The target was a DUF493 domain-containing protein from Candidatus Brocadiales, or possibly one domain of it: MIEKRDNEETGVDYPCEWVYKVIGHDKKSVHNAVAGIIQDSDYDIKDSNTSKTGKYVSFNITVLVGDETYRNKIYLAFKEHSDIKFVF

The starting binder was this nanobody, numbered sequentially along its chain: QVQLQESGGGLVQPGGSLRLSCAASGSISNILGMGWYRQAPGKQREQVATISFDGDTLYADSVKGRFTISRDNAKNTVYLQMNSLKPEDTAVYYCNAVKRKPRGYPPDSWGQGTQVTVSS

In silico complex, binder last:
Amino acid sequence: MIEKRDNEETGVDYPCEWVYKVIGHDKKSVHNAVAGIIQDSDYDIKDSNTSKTGKYVSFNITVLVGDETYRNKIYLAFKEHSDIKFVF
Amino acid sequence: QVQLQESGGGLVQPGGSLRLSCAASGSISNILGMGWYRQAPGKQREQVATISFDGDTLYADSVKGRFTISRDNAKNTVYLQMNSLKPEDTAVYYCNAVKRKPRGYPPDSWGQGTQVTVSS
């Protein structure tokens, strides 16, 4: 049931926009993390626009990815970053 | 797409325990994670516990050490074991599921909620 599958139904055509969903404390810390990780690609960050001290907020990060290797590299970088508390 | 059905809520005394279940059905392939959120009257919905396909978990600070999220993929179900319940845990608890598609912003799936009331 809970499983992650890339390219299961069909091949993904690159370049493409890929959406990562993450959880963090606040927009500023998530933006700084993303800016440090995504250097040469276009990206966009959208959140629930709700932030309270001590509470987690979800963010959708859309990244233009050129291939699957880069897409997976970004996933791992998000997962490793201290200000990205959770990655789906 | 994904249907989520919560169960296990109820009325319990402070210090008591409850176990919530969320059964997923329908289009359940490619669920990246599931979790529990709660909403008390007049408050915003807040994240409580989240579990990923890798088994990674995230807990709200207010529930750490008292609540445990787990999953049973064979039963398409996630659980929330709630121990040492406090009056401030009173809320409607909602199950959430996140699916991933390449391109776009797929909406999360939500259950209808189950009431948890902690009162003397």
């Amino acid at each position: 049931m809970i499983e992650k599958r890339d390219n299961e139904e069909t091949g993904v055509d690159y370049p493409c926009e890929w959406v990562y969903k993450v959880i963090g404390h606040d927009k500023k810390s998530v933006h700084n993390a993303v800016a440090g990780i995504i250097q040469d690609s276009d990206y966009d960050i959208k959140d629930s626009n709700t932030s309270k001290t001590g509470k987690y907020v979800s963010f959708n990060i859309t990244v233009l990815v050129g291939d699957e290797t880069y897409r997976n590299k970004i996933y791992l970088a998000f997962k490793e970053h201290s200000d990205i508390k959770f990655v789906f | 797409q994904v249907q989520l059905q919560e169960s296990g809520g109820g009325l319990v005394q402070p210090g008591g325990s409850l176990r919530l279940s969320c059964a997923a059905s329908g289009s359940i392939s490619n669920i990246l994670g599931m979790g529990w959120y709660r909403q008390a009257p007049g408050k915003q919905r807040e994240q409580v516990a989240t579990i990923s396909f890798d088994g990674d978990t995230l807990y709200a600070d207010s529930v750490k050490g008292r609540f445990t999220i787990s999953r049973d993929n064979a039963k398409n179900t996630v659980y929330l074991q709630m121990n040492s319940l406090k009056p401030e845990d009173t809320a409607v608890y909602y199950c959430n599921a996140v699916k991933r598609k390449p391109r776009g912003y797929p909406p999360d799936s939500w259950g209808q909620g189950t009431q948890v009331t902690v009162s003397s």

All structures and binding effects here were computed, and it would take experiments to confirm them.

The first variant carried Leu58Asp in CDR2, where the leucine had rested against the target's Ile23, Tyr56, Lys85 and Phe86. With this mutation, the binder was predicted to hold the target far less firmly. No reliable bound arrangement emerged, so the aspartate's contacts were unknown. A short, charged side chain was probably a poor match for such a greasy patch, and the starting design remained the baseline.

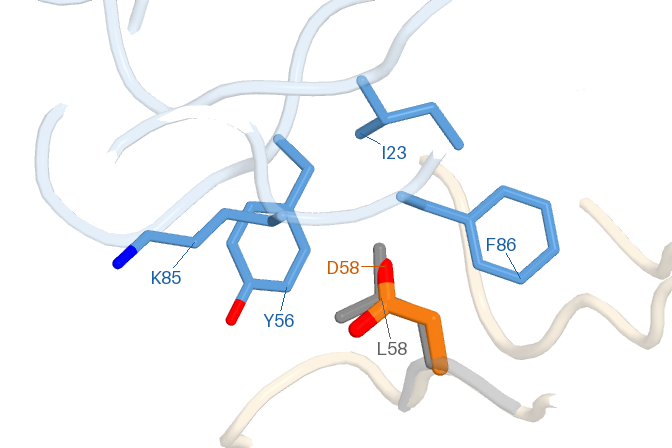
Leu58Asp laid onto the earlier design's pose, with the old side chain gray, the new one orange, and target Ile23, Tyr56, Lys85 and Phe86 blue. These views use one predicted model apiece and draw its polar contacts as dashes; the description keeps to bonds found in a majority of the models.

Asp54Ser, also in CDR2, replaced an aspartate that formed a salt bridge with Lys79 on a target helix. Set against the baseline, its modelled binding was judged better. The serine only grazed Lys79, while binder Thr50 gained contact with target Ile23, and binder Pro106 with target Lys21. Since the binder's Asp56 already paired with Lys79, a second carboxylate may have cost more in desolvation and repulsion than it returned. Asp54Ser was carried forward.

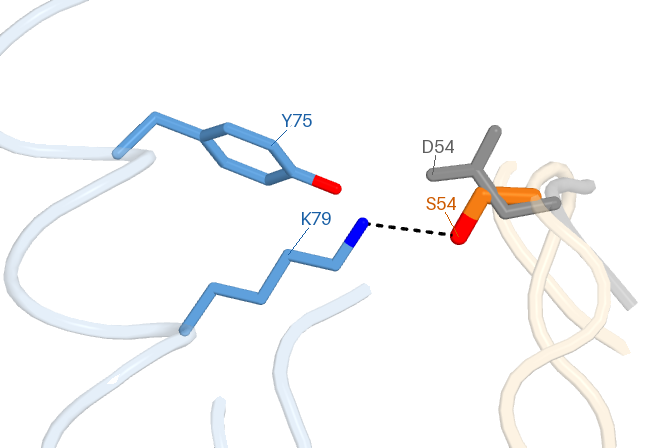
Asp54Ser beside target Tyr75 and Lys79.

Tyr105Glu changed a CDR3 tyrosine that lay against target Val19, Lys46 and Asn60. For this variant, binding was expected to persist about unchanged. The glutamate still touched Val19 and Asn60 and hydrogen-bonded to the latter, which may have made up for losing the ring. The baseline stayed as it was.

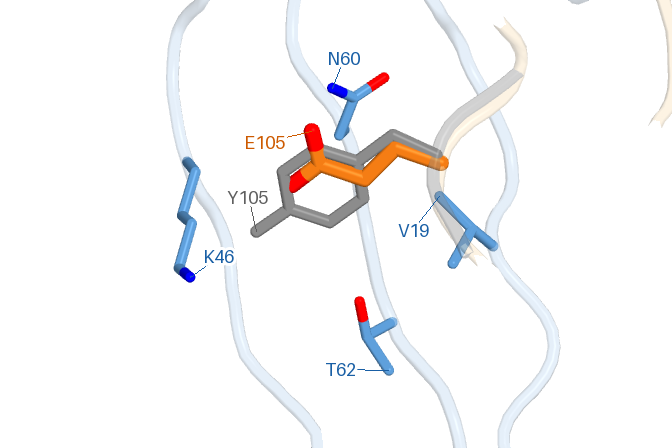
Tyr105Glu with target Val19, Lys46, Asn60 and Thr62.

Arg100Tyr and Tyr105Gly came together in CDR3. The arginine had leaned on target Trp18 and hydrogen-bonded to the backbone of Val19, while the tyrosine had touched target Val19, Lys46 and Asn60. With both mutations, the binder held the target less firmly in the prediction, and the pair was dropped. The new Tyr100 kept the Trp18 contact without the hydrogen bond, and Gly105 made no lasting contact. The binder also shifted, losing the Ile23 and Lys21 contacts that had arrived with Asp54Ser. Either mutation could have been responsible.

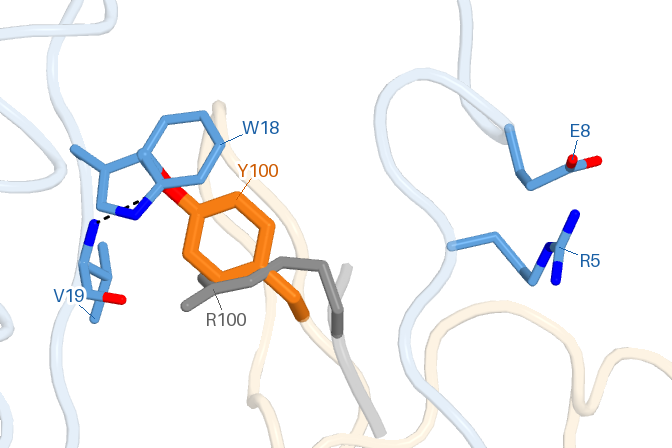
Arg100Tyr among target Arg5, Glu8, Trp18 and Val19.

Leu58Ser and Tyr59Arg altered adjacent CDR2 residues: the leucine on the target's Ile23, Tyr56, Lys85 and Phe86, and a tyrosine that only brushed target Tyr56. Compared with the baseline, predicted binding was judged far worse, and neither was kept. The binder could not be placed with confidence. The result fitted a need for hydrophobic bulk at position 58, as Leu58Asp had suggested, although the new arginine may have contributed.

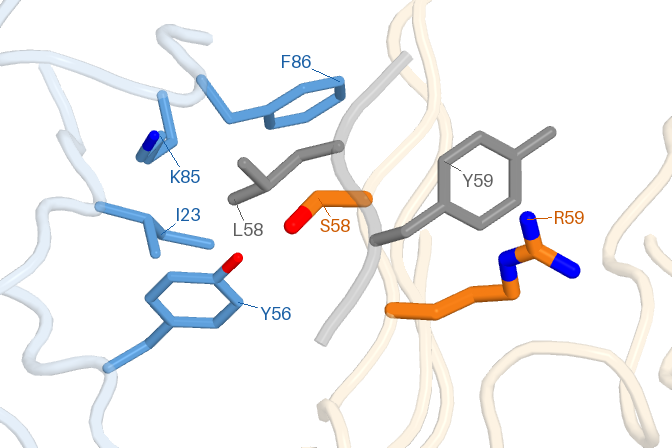
Leu58Ser and Tyr59Arg with target Ile23, Tyr56, Lys85 and Phe86.

Pro107Glu replaced a CDR3 proline that had no consistent contact with the target. For this variant, binding was predicted to improve. The glutamate found no stable partner either. Elsewhere, binder Tyr37 and Trp110 picked up target Thr53 and Thr50, respectively, while binder Thr50 and Val98 let go of target Ile23 and Lys21. These exchanges did not clearly explain the gain, though removing proline's backbone constraint may have let the loop settle differently. Pro107Glu joined Asp54Ser in the baseline.

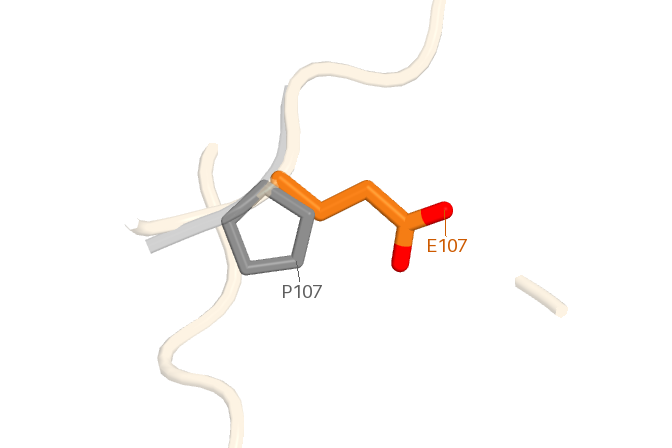
Pro107Glu, with no target residue near enough to draw.

Arg103His changed another CDR3 residue without a steady partner on the target. With it, the binder was expected to hold the target about as firmly as before. The histidine likewise made no lasting contact, and binder Phe53 lost touch with target Lys4. Swapping one unengaged side chain for another apparently mattered little, and the arginine stayed.

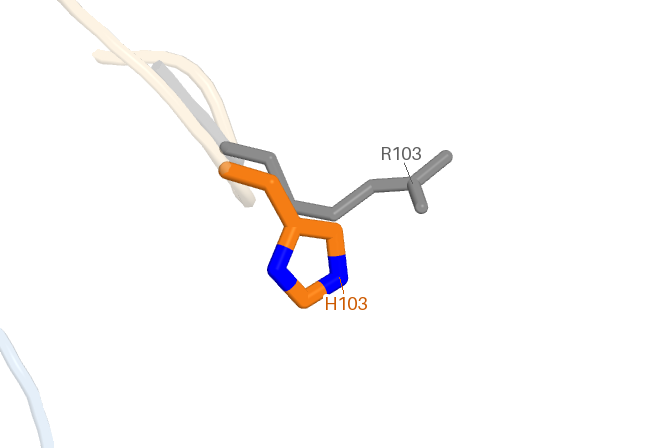
Arg103His, with no target residue within drawing distance.

Tyr105Lys and Pro106Thr were tried together in CDR3, where the tyrosine had touched target Val19, Lys46 and Asn60, and the proline had touched Val19. Weighed against the baseline, the variant's computed binding came out better. Lys105 formed a salt bridge with target Glu17, Thr106 kept the Val19 contact, and binder Gly104 gained a backbone-to-backbone hydrogen bond with Val19. Binder Thr50 and Val98 recovered target Ile23 and Lys21, while binder Tyr37 lost target Thr53. The loop plausibly fitted this target strand better in both charge and shape, but the credit could not be divided between the mutations. Both entered the baseline.

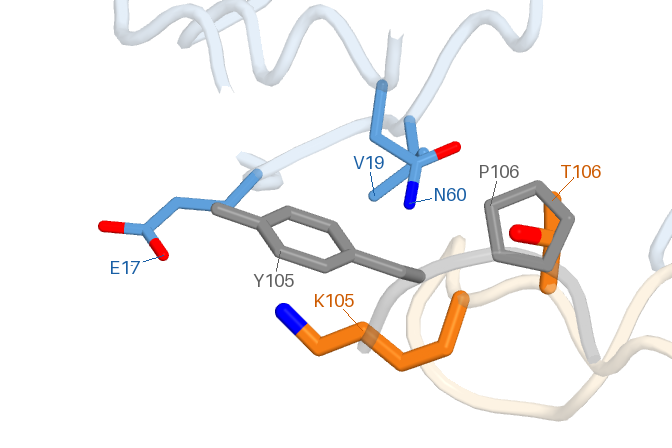
Tyr105Lys and Pro106Thr near target Glu17, Val19 and Asn60, with the old binder laid onto the new pose.

Thr50Asn altered a CDR2 threonine nestled against target Ile23, Phe86 and Phe88. Going by the prediction, binding probably remained much the same. The asparagine kept Ile23 and Phe86 but not Phe88, which suggested some tolerance for another smallish, neutral side chain. The mutation was not adopted.

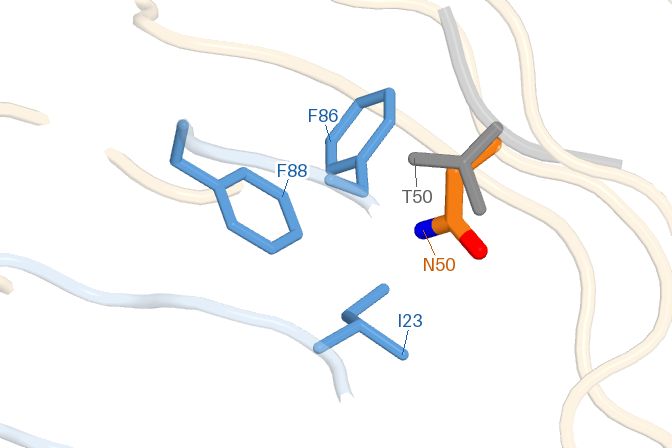
Thr50Asn alongside target Ile23, Phe86 and Phe88.

Leu32Trp enlarged a CDR1 residue that sat against Phe88 at the end of the target chain. With tryptophan there, the modelled binder held the target less firmly. The ring touched target Lys4 and Trp18 as well as Phe88. Binder Ile28 and Ile31 also reached target Met1, and binder Asn30 hydrogen-bonded to the backbone of target Arg5. Most of these additions involved the target's N-terminal stretch, which may have had to rearrange at a cost to accommodate the ring. Leucine was retained.

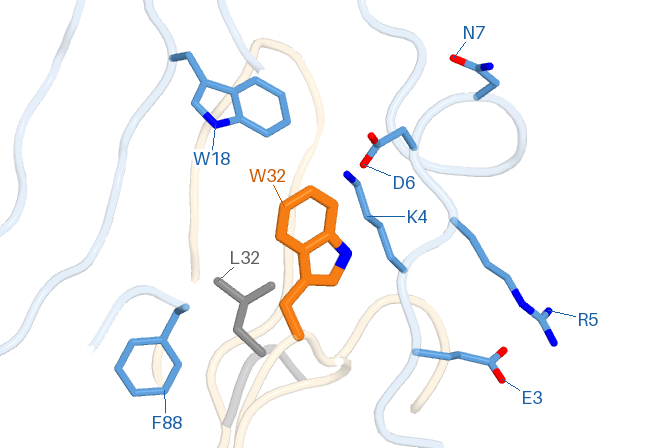
Leu32Trp with target Trp18, Phe88 and the stretch from Glu3 to Asn7.

Asp108Glu lengthened the CDR3 side chain that formed a salt bridge with target Lys21. Against the baseline, its predicted binding was judged roughly equivalent. The glutamate preserved the bridge and added some packing against the same lysine, so either acid seemed able to do the job. The baseline kept its aspartate.

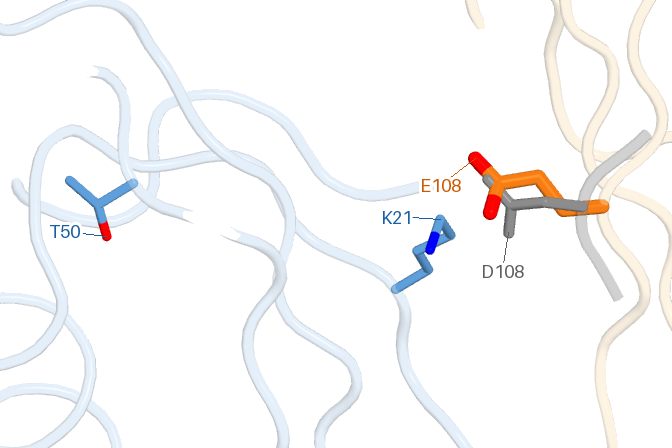
Asp108Glu next to target Lys21 and Thr50.

Arg100Leu replaced the CDR3 arginine that lay on target Trp18 and hydrogen-bonded to the Val19 backbone. For this variant, binding was expected to deteriorate sharply, and it was set aside. Leucine still touched Trp18, but its side chain could not donate a hydrogen bond, and binder Thr106 also lost Val19. New contacts from binder Ile31 and Met34 to the target's N-terminal end did not compensate. The arginine probably helped fasten the loop to the target strand.

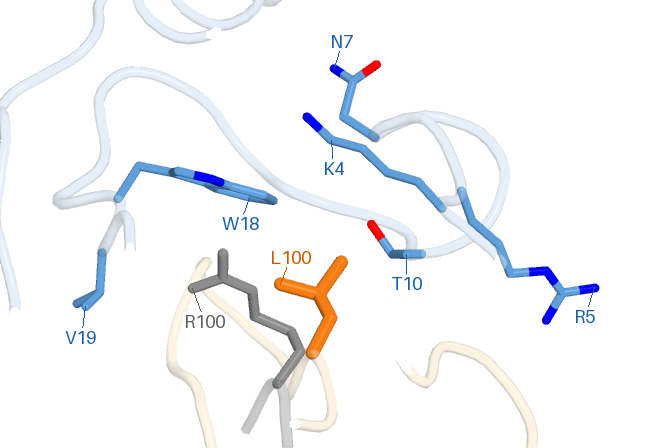
Leucine in place of Arg100, with target residues including Lys4, Arg5, Trp18 and Val19.

Gly33Ala added a methyl group to a CDR1 residue that had only skimmed target Phe88. With that mutation, the binder was computed to hold the target far less firmly. The alanine pressed against Phe88, but binder Thr50 lost both Phe88 and Ile23. Binder Ile31 and Met34 gained target Met1, and binder Asp56 gained target Phe86. Even a methyl may have been enough to wedge this closely fitted region apart, or the backbone may have needed glycine's freedom. Glycine stayed.

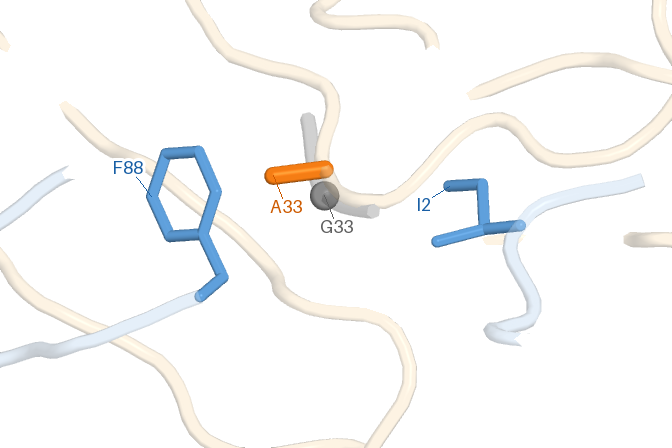
Gly33Ala with target Ile2 and Phe88.

Leu58Val and Arg100Met changed both the CDR2 leucine on target Ile23, Tyr56, Lys85 and Phe86 and the CDR3 arginine on target Trp18 and Val19. Relative to the baseline, modelled binding was rated far worse, and the pair was discarded. The shorter valine reached only Phe86. The methionine lay against target Lys4 and Arg5 instead of the strand, and binder Thr106 lost Val19. Binder Met34 and Asn73 gained contacts at the target's N-terminus. Both mutated sites had given up partners, so both may have contributed.

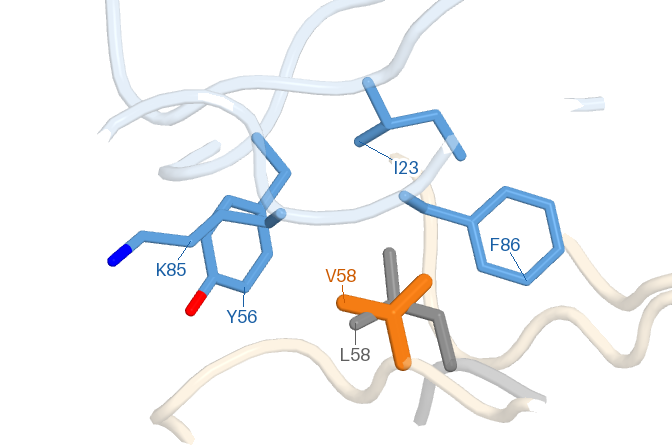
Leu58Val beside target Ile23, Tyr56, Lys85 and Phe86.

Arg100Ile put a branched hydrophobic residue in place of the arginine that engaged target Trp18 and Val19. Here binding was predicted to fall off steeply, leaving the baseline unchanged. Isoleucine touched target Arg5 in place of either old partner, and binder Thr106 again lost Val19, while binder Asn30 and Ile31 gained hydrogen bonds to target Glu3. Every replacement tried at position 100 had lost the hydrogen bond to Val19, making that a likely common cause.

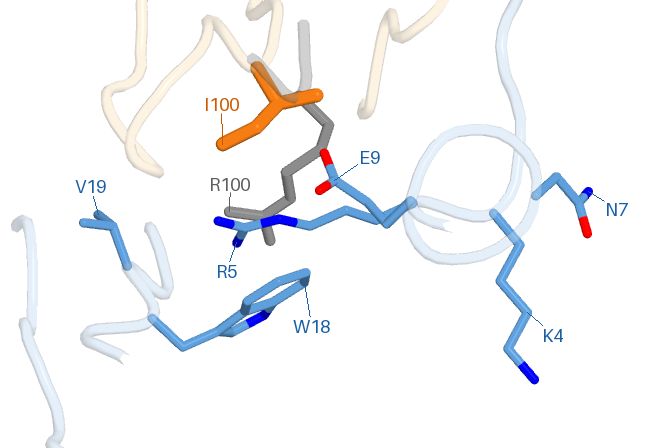
Arg100Ile among target Lys4, Arg5, Asn7, Glu9, Trp18 and Val19.

Lys101His changed a CDR3 lysine in only glancing contact with target Glu9. With histidine, the binder was expected to grip the target less firmly, so the lysine remained. The new side chain had no persistent contact, and so small a change did not explain the result well. Histidine is mostly uncharged at neutral pH, and a longer-range attraction to the target's acidic residues may have been lost.

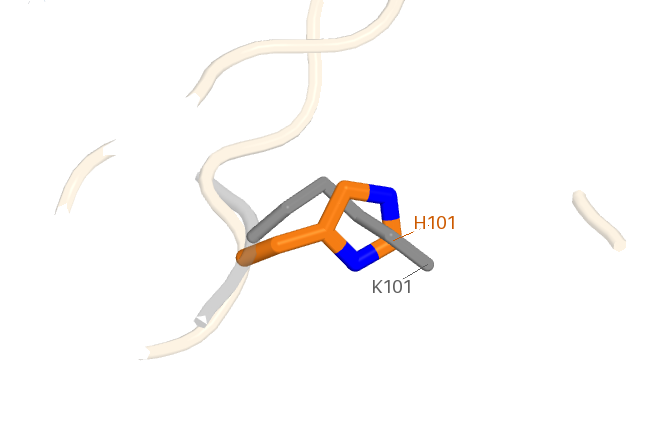
Lys101His, with no target residue close enough to show.

Leu32Tyr in CDR1 was combined with Arg103Ile in CDR3. The leucine had rested on target Phe88, and in this baseline the arginine lightly brushed target Glu9, Cys16 and Glu17. The variant's computed binding was judged far worse, and neither mutation was kept. Tyr32 retained Phe88, touched target Arg5 and Asp6, and hydrogen-bonded to Asp6, while Ile103 only grazed Cys16 and Glu17. Further contacts appeared with target Met1 and Ile2. As with Leu32Trp, a large ring may have disturbed the N-terminal stretch, but an effect of the isoleucine could not be excluded.

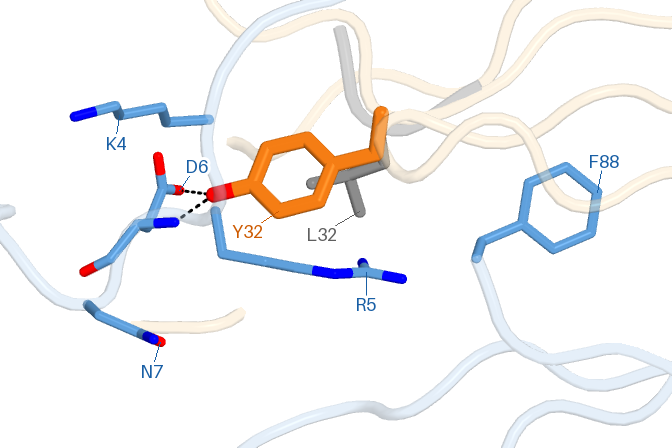
Leu32Tyr with target Lys4, Arg5, Asp6, Asn7 and Phe88.

Leu32Asn and Gly33Tyr changed two CDR1 neighbours, the first seated against target Phe88 and the second just reaching it. For this variant, predicted binding deteriorated greatly, and the baseline stood. There was no dependable pose from which to read new contacts. Given the Gly33Ala result, tyrosine was probably hard to accommodate at position 33, and the polar asparagine may also have been a poorer partner for Phe88.

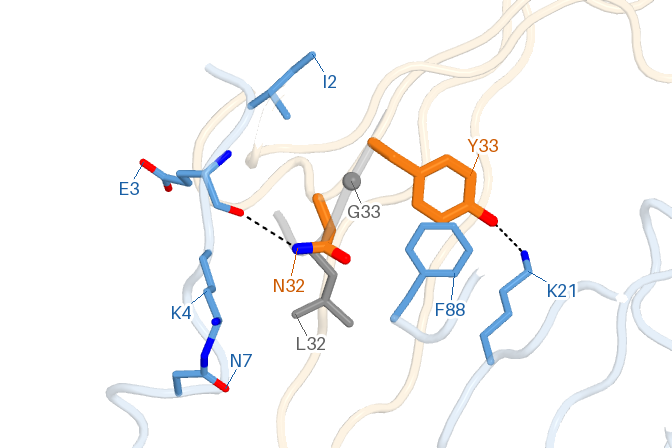
Leu32Asn and Gly33Tyr with target Ile2, Glu3, Lys4, Asn7, Lys21 and Phe88.

Gly104Lys gave a long side chain to the CDR3 glycine whose backbone hydrogen-bonded to that of target Val19. With it, the binder was predicted to hold the target much less firmly. The hydrogen bond survived, and the lysine lay against target Val12, Cys16 and Trp18. However, binder Lys105 lost its salt bridge to target Glu17, and binder Thr106 lost Val19. Fitting the side chain probably pulled its neighbours out of position, and the mutation was not kept.

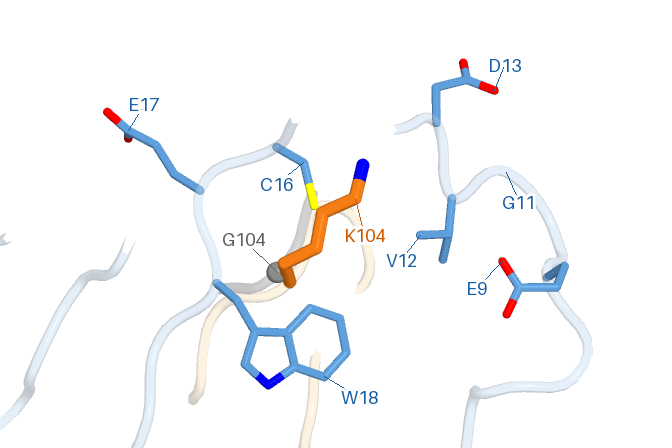
Gly104Lys near target residues including Val12, Cys16, Glu17 and Trp18.

The best design overall carried Asp54Ser, Tyr105Lys, Pro106Thr and Pro107Glu. It was predicted to bind far better than the starting nanobody, and its interface was modelled with confidence.

Its sequence was: QVQLQESGGGLVQPGGSLRLSCAASGSISNILGMGWYRQAPGKQREQVATISFSGDTLYADSVKGRFTISRDNAKNTVYLQMNSLKPEDTAVYYCNAVKRKPRGKTEDSWGQGTQVTVSS

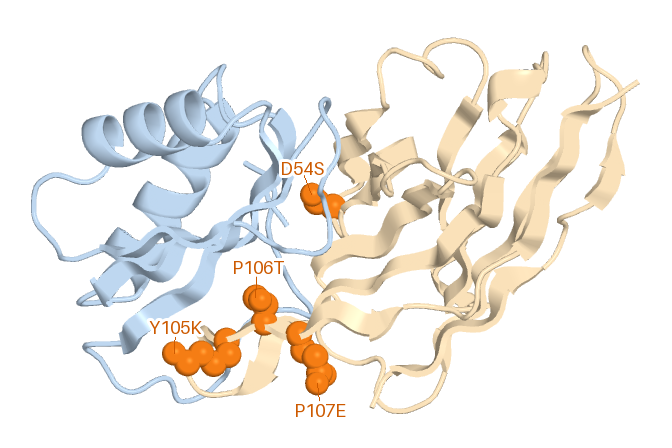
The whole final complex, with the target pale blue, the binder pale orange and the side chains that differ from the start as orange spheres.

Taken together, the predictions favored a binder that covered the target's hydrophobic patch around Ile23, Phe86 and Phe88 with closely sized side chains. That meant leucine at binder positions 58 and 32 and glycine at 33, supported by Ser52 and Val98, which were never varied. Position 50 accepted either threonine or asparagine.

Along the target strand from Glu17 to Lys21, they favored a CDR3 with Arg100 lying on Trp18 and bonding to the Val19 backbone, Gly104 pairing with that same backbone, and Lys105 and Thr106 together meeting Glu17 and Val19. Either acid at binder position 108 served target Lys21. Lysine was preferred to histidine at 101, and glutamate to proline at 107, despite little or no direct contact. Near target Lys79, the binder's Asp56 with a serine at 54 fared better than two aspartates.

The changes to avoid, by these predictions, were short or polar residues at 58, large aromatics at 32, side chains on the glycines at 33 and 104, and hydrophobic replacements for Arg100. Extra contacts with the target's N-terminal stretch repeatedly accompanied weaker predicted binding, and were no substitute for a good fit on the hydrophobic patch and the strand.